The target is a DUF4440 domain-containing protein from Microbacterium testaceum: MDTEAAWAAERALLRPDVRHDETALRTLLAPDFREFGQSGRAYDRNQMIAALLVSPGEDVPIHLSEQTTLPLGPDTVLLTYLLSHDGRLSRRSSVWRCADGEPRLVFHQGTSVGG

The starting binder is a nanobody (VHH): EVQLLESGGGLVQAGDSLRLSCAASGRTSSSGAMGWFRQAPGKEREFVAAIRKITGLTYYADSVKGRFTISRDNAKNTVYLQMNSLKPEDTAIYYCAAGTKVSGSRLRRQESYLYWGQGTQVTVSS

The nanobody's CDR1 lies against target D21, T23 and A24. CDR2 covers a helical surface that includes target A5, A8, A9, A24 and L28, and reaches R15, E102 and P103. CDR3 meets the target's acidic loop at D100 and E102. Numbering runs sequentially along each chain and follows no antibody scheme.

Every structure and every judgment of binding here comes from computation, with no experiment behind it. Each round modifies the best design so far, called the incumbent.

## Round 1: L57W and G104L

Binder L57 rests against target A5, A8 and P103, while binder G104 grazes target D100 and E102. What happens when both grow, through L57W and G104L?

The pair is expected to hurt badly, and the nanobody can no longer be placed reliably. Tryptophan may be too bulky beside the helix, but its effect cannot be separated from that of the new leucine.

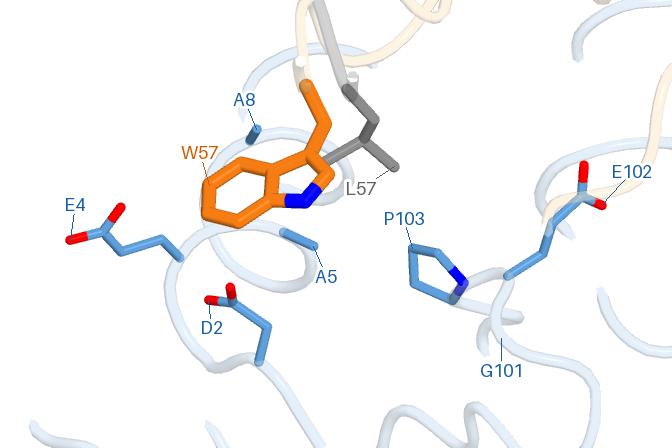
L57W near target A5, A8 and P103, with the old side chain gray, the new one orange and target residues blue. Throughout, dashed lines are the polar contacts of just the one model drawn; only those that persist from model to model count as bonds in the text.

## Round 2: L57V and S103K

L57V shortens the side chain facing target A5, A8 and P103, and S103K adds a positive charge where serine touches target E102. How does this combination fare?

It is a poorer predicted binder. V57 reaches only target A5. K103 still touches target E102 but sits near the target's positive R104, so lost helix contact and charge repulsion may both contribute.

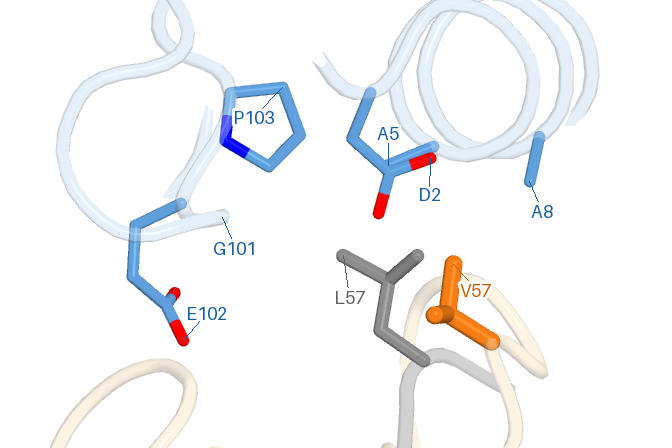
L57V beside target A5, A8 and P103.

## Round 3: S31P and T55V

Binder S31 lies against target T23 and A24, and binder T55 against target A8 and A9. What follows when S31P and T55V remove both hydroxyls?

The replacements are predicted to destabilize the complex severely, leaving no dependable binding arrangement. Proline may distort CDR1, or position 55 may need its polar group, since valine otherwise resembles threonine in shape.

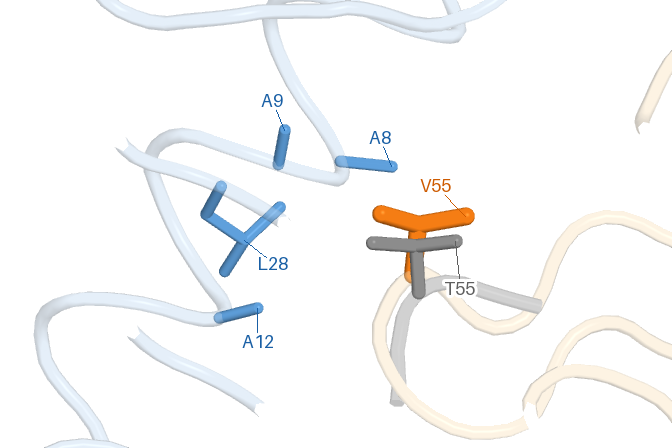
T55V among target A8, A9, A12 and L28.

## Round 4: I54T and G104I

Binder I54 nestles against target A24 and L28, and its backbone hydrogen-bonds to target R15. Binder G104 only brushes the acidic loop. What do I54T and G104I do?

They give a far poorer predicted binder whose position on the target is uncertain. Threonine plausibly suits the nonpolar patch less well, though a branched residue at 104 could also strain CDR3.

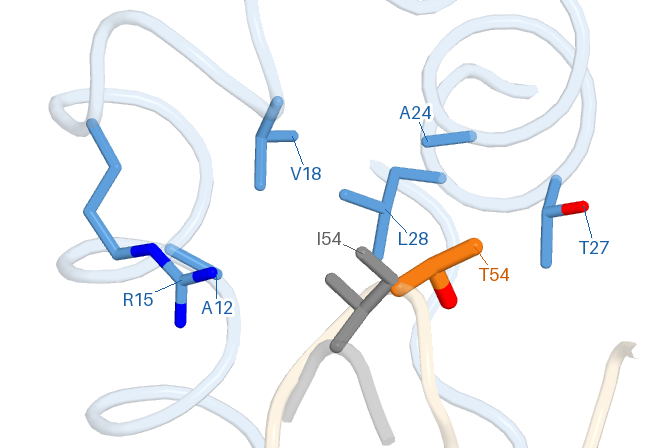
I54T near target R15, A24 and L28.

## Round 5: R52S and G104A

Binder R52 makes glancing contact with target T27 and E102, as binder G104 does with target D100 and E102. Do R52S and G104A make a difference?

Predicted binding is about the same, so the starting design remains the incumbent. S52 has no lasting contact. A104 touches target E102 and bonds to it through the backbone, and binder S103 gains a hydrogen bond to the same glutamate. These extra contacts bring no clear net benefit.

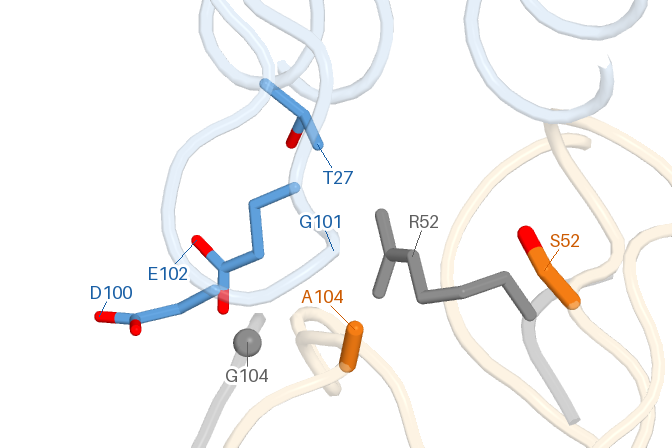
G104A and R52S with target T27, D100 and E102.

## Round 6: R52T and L114D

R52T removes the arginine that skims target T27 and E102, while L114D puts an acid at a CDR3 position with no consistent target contact. What comes of these peripheral replacements?

They are expected to help, and both enter the incumbent. Neither new residue holds onto the target, although binder L57 now also touches target E4. The contacts do not readily explain the gain, and neither replacement can be credited alone.

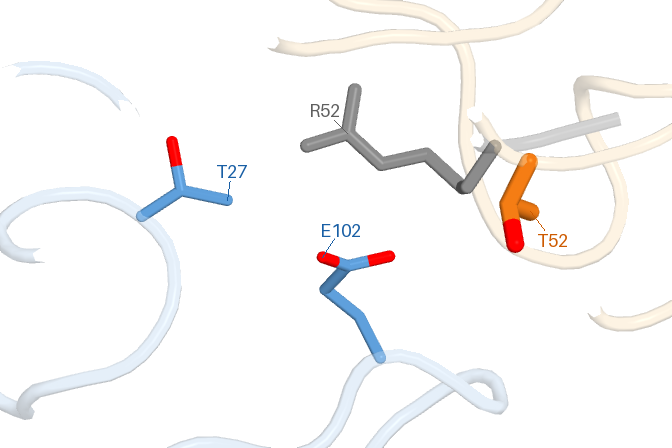
R52T near target T27 and E102.

## Round 7: I54W and T55L

Binder I54 now contacts target A24, T27 and L28 and keeps its backbone bond to R15, while binder T55 covers target A8 and A9. How does this surface respond to I54W and T55L?

The variant is a much poorer predicted binder, with no trustworthy placement. A likely reading is that the tip of CDR2 sits too close to the helices to accept this much added bulk.

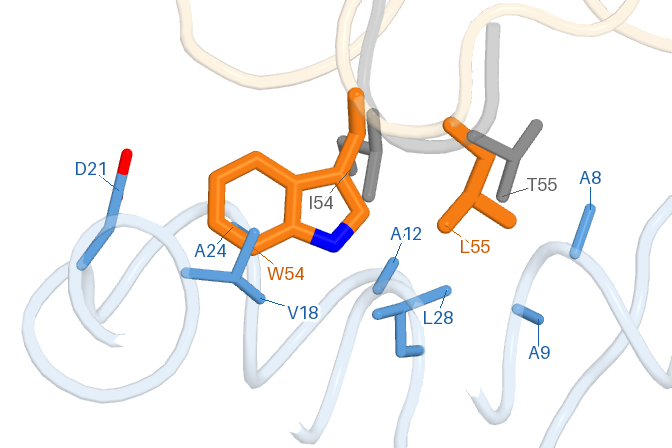
I54W and T55L, laid onto the earlier design's pose, near target A8, A9, A24 and L28.

## Round 8: T55A and L57V

Binder T55 meets target A8 and A9, and binder L57 meets target E4, A5 and A8. What if both shrink, through T55A and L57V?

Trimming them is expected to hurt greatly, and the modelled complex becomes unreliable. The target's alanines protrude very little, so the binder probably has to supply the reach needed for close contact.

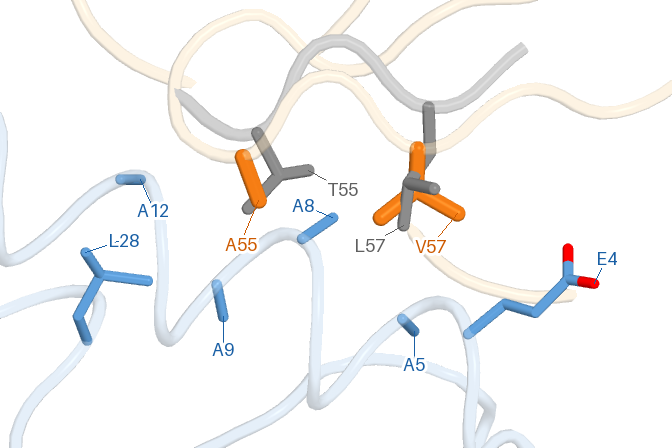
T55A and L57V facing target E4, A5, A8 and A9.

## Round 9: L57K and S103L

L57K offers a positive charge where leucine touches target E4, A5 and A8. S103L makes the residue against target E102 nonpolar. How does this exchange of polarity play out?

It is predicted to destabilize the complex strongly. K57 forms a salt bridge with target D2 and L103 still touches target E102, but the nanobody shifts. CDR1 gains contacts with target V18 and D21, while binder I54 loses its bond to target R15 and binder T55 leaves target A8 and A9. The new interactions apparently cannot make up for unseating CDR2.

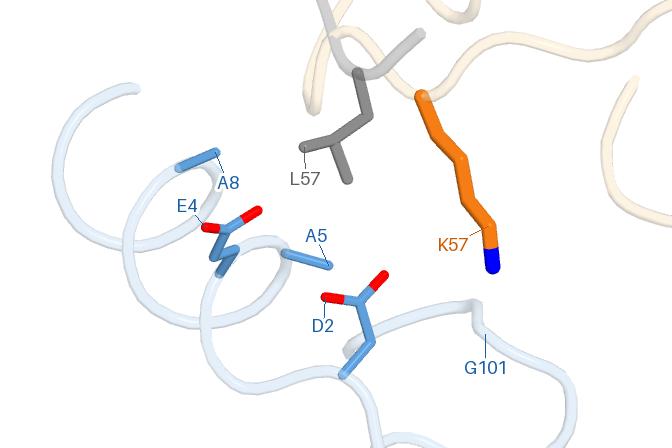
L57K near target D2, E4, A5 and A8.

## Round 10: G104K

Binder G104 has only a faint contact with target D100. What does G104K do on its own?

It yields a better predicted binder and is carried forward. K104 lies against target D2 and G101 and forms a salt bridge with D2. A long, flexible, positive side chain probably suits these acidic surroundings. Size alone at 104 is therefore an unlikely explanation for rounds 1 and 4.

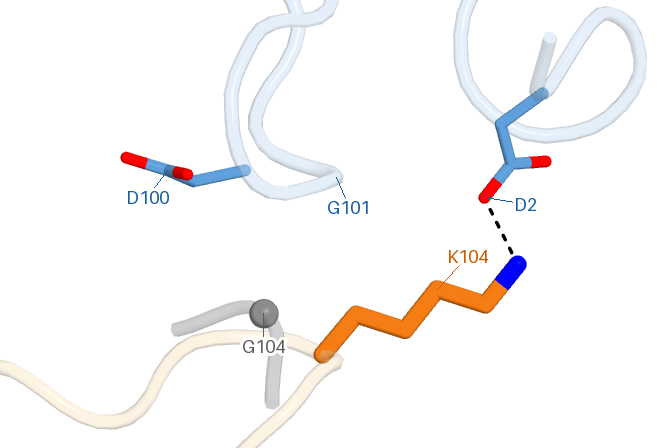
G104K with target D2, D100 and G101.

## Round 11: L57M and V102Y

Binder L57 covers target E4, A5 and A8, while binder V102 scarcely reaches target E102. What is the effect of L57M with V102Y?

Together they are predicted to stabilize the complex, and both join the incumbent. M57 keeps the same helix contacts. Y102 rests against target T27 and E102 and hydrogen-bonds to target R104. Meanwhile binder K104 leaves target D2 and G101 for D100, giving up its salt bridge. Tyrosine's reach and polar tip are a plausible source of the gain, but methionine may also contribute.

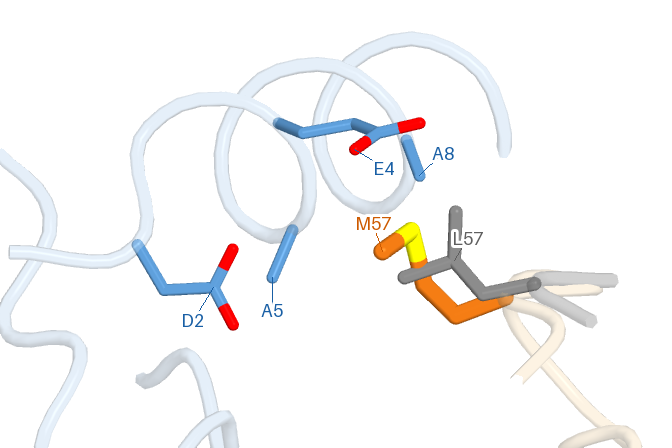
L57M alongside target D2, E4, A5 and A8.

## Round 12: I54V and Y102R

Binder I54 touches target A24, T27 and L28 and bonds to R15. Binder Y102 spans target T27, E102 and R104. Where do I54V and Y102R lead?

They are expected neither to help nor to hurt, and the incumbent stays. V54 preserves isoleucine's contacts. R102 forms a salt bridge with target E102 and bonds to the backbone of target T27, and binder S31 also gains a bond to T27. The new arginine's closeness to target R104 may offset these attractions.

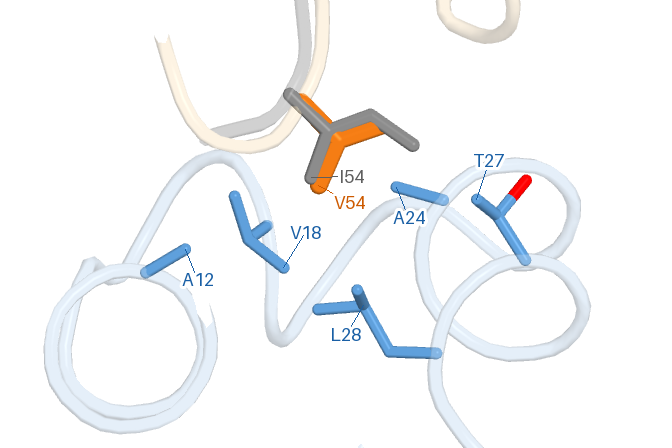
I54V against target A24, T27 and L28.

## Round 13: Y102H

Binder Y102 lies on target T27 and E102 and hydrogen-bonds to target R104. What changes with the smaller ring of Y102H?

Predicted binding is essentially unchanged, and tyrosine is kept. H102 still touches target T27 and E102 but hydrogen-bonds to E102, while binder S31 gains a bond to target T27. The link to target R104 thus seems replaceable by other polar contacts.

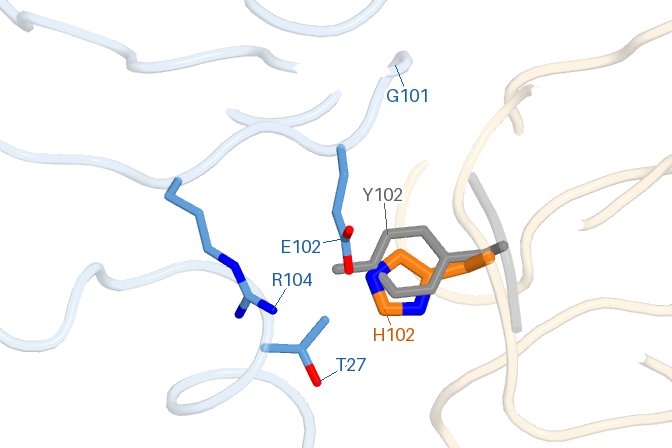
Y102H among target T27, E102 and R104.

## Round 14: Y102V and K104V

Y102V restores the original valine where tyrosine engages target T27, E102 and R104. K104V replaces a lysine that touches target D100 and shares a backbone-to-backbone hydrogen bond with it. How do the two valines fare?

A far poorer predicted binder results. V102 has no persistent contact, and V104 turns to target G101 and E102. Binder S103 and S105 also lose hydrogen bonds to target D100, suggesting that this stretch of CDR3 grips the acidic loop as a unit.

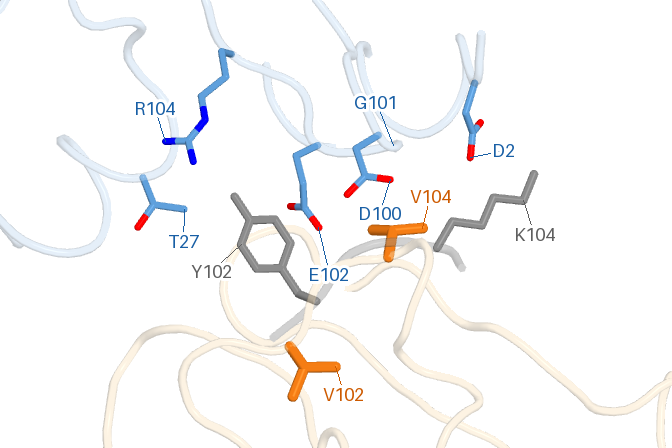
K104V and Y102V near target T27, D100, G101 and E102.

## Round 15: M57K and K104A

Binder M57 lies along target E4, A5 and A8, and binder K104 holds target D100. What if M57K and K104A move the positive charge from CDR3 to CDR2?

The move is expected to hurt severely, and no reliable complex emerges. As in round 9, lysine may be a poor match for the alanine surface, but the variant also loses the lysine favored in round 10.

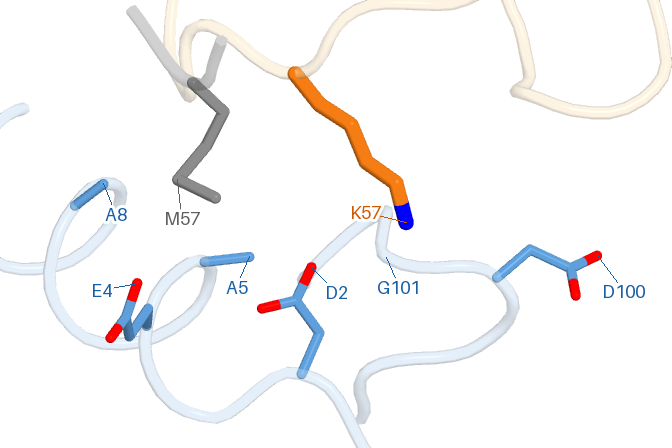
M57K beside target D2, E4, A5 and A8.

## Round 16: S30T and I54P

Binder S30 hydrogen-bonds to target D21, and binder I54 engages target R15, A24, T27 and L28. What results from S30T with I54P?

The pair is predicted to destabilize the complex. T30 keeps its bond and adds contact with target D21, while P54 retains all its partners except target T27. Elsewhere, binder Y102 loses target T27 and R104, and binder R72 approaches the like-charged target R15. These changes seem to outweigh a new bond from binder S31 to target T27 and a restored salt bridge from binder K104 to target D2.

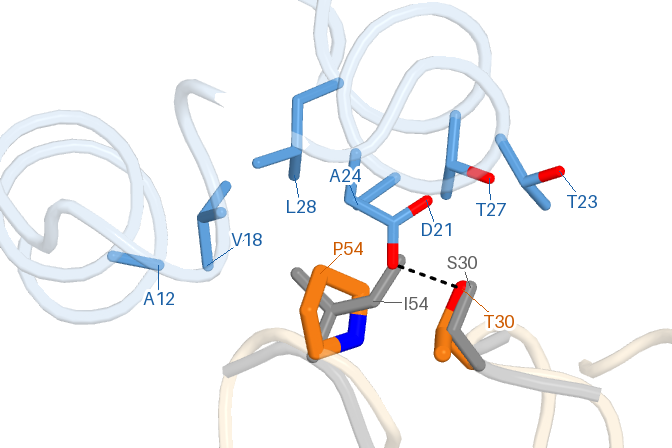
I54P and S30T with target D21, A24, T27 and L28.

## Round 17: Y102F and S105D

Binder Y102 touches target T27 and E102 and bonds to R104, while binder S105 bonds to target D100 through both backbone and side chain. What do Y102F and S105D bring?

They make a much poorer predicted binder. F102 retains only target E102, D105 has no stable contact, and binder K104 swings from target D100 to D2 and G101. Repulsion between the new aspartate and target D100 is a likely cause, possibly compounded by losing the tyrosine hydroxyl.

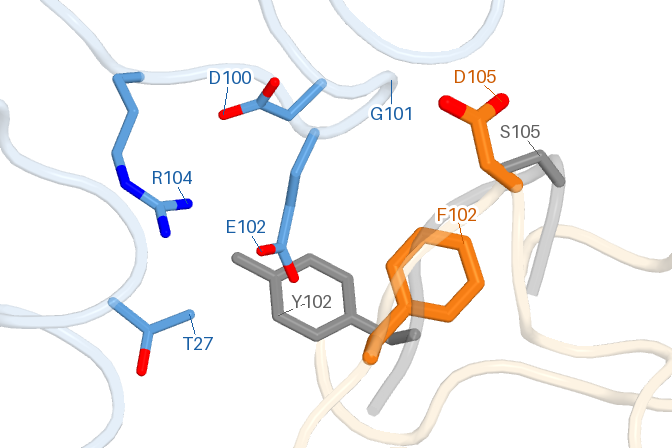
Y102F and S105D near target T27, D100, E102 and R104.

## Round 18: S29T and S105T

Binder S29 just brushes target T23, whereas binder S105 is hydrogen-bonded to target D100. Does adding a methyl group to each, through S29T and S105T, matter?

Predicted stability stays about level, so neither is adopted. T29 remains at the margin. T105 preserves the bonds to target D100 and adds some surface contact, probably because threonine keeps the hydroxyl and has room for its methyl.

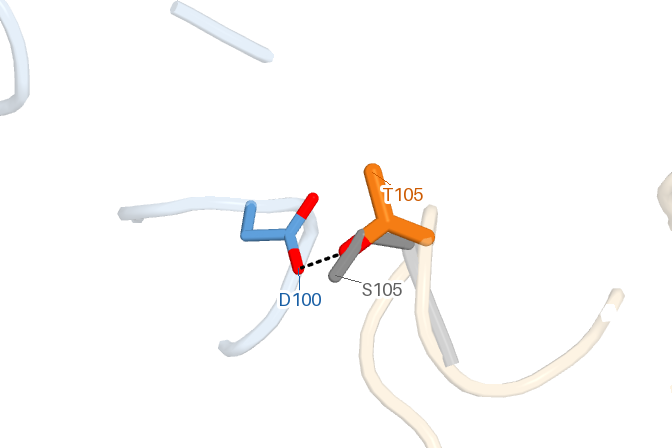
S105T next to target D100.

## What this target wants

The best design is the one from round 11. It carries R52T, L57M, V102Y, G104K and L114D, and is a far better predicted binder than the start, with a confidently modelled interface.

Its sequence is: EVQLLESGGGLVQAGDSLRLSCAASGRTSSSGAMGWFRQAPGKEREFVAAITKITGMTYYADSVKGRFTISRDNAKNTVYLQMNSLKPEDTAIYYCAAGTKYSKSRLRRQESYDYWGQGTQVTVSS

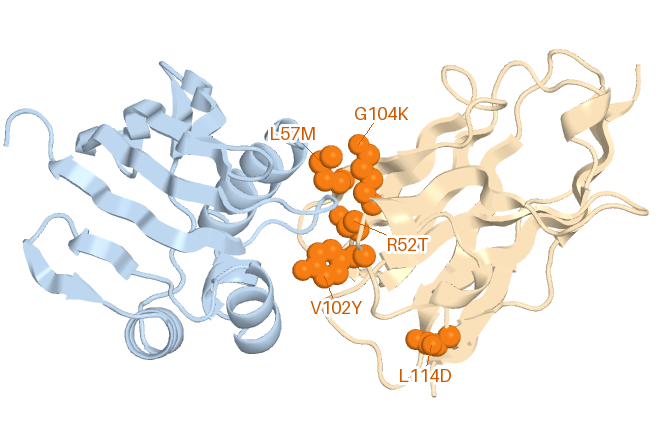
The whole final complex, with the target pale blue, the binder pale orange and side chains that differ from the start as orange spheres.

Against the target's helices, the predictions favor moderately sized, uncharged CDR2 side chains. Binder position 54 takes isoleucine or valine against target A24, T27 and L28, with its backbone bonded to R15. Binder T55 covers target A8 and A9, and methionine or leucine at 57 covers target E4, A5 and A8. At the edge, binder S30 supplies a hydrogen bond to target D21.

Along the acidic loop, they favor a polar CDR3. Binder position 102 suits a residue that reaches target T27 and E102 and can hydrogen-bond, with tyrosine, histidine and arginine performing similarly. Binder S103, K104 and serine or threonine at 105 gather around target D100. Of the retained replacements, only G104K shows its predicted benefit in isolation.

The predictions disfavor markedly enlarging or trimming the CDR2 contacts, lysine at 57, proline at 31 or 54, nonpolar replacements across 102 to 104, and an acid at 105. These warnings all come from paired replacements, so the blame on any one is tentative. Throughout, a new salt bridge or hydrogen bond is best judged by whether CDR2 and CDR3 both stay seated in the modelled complex.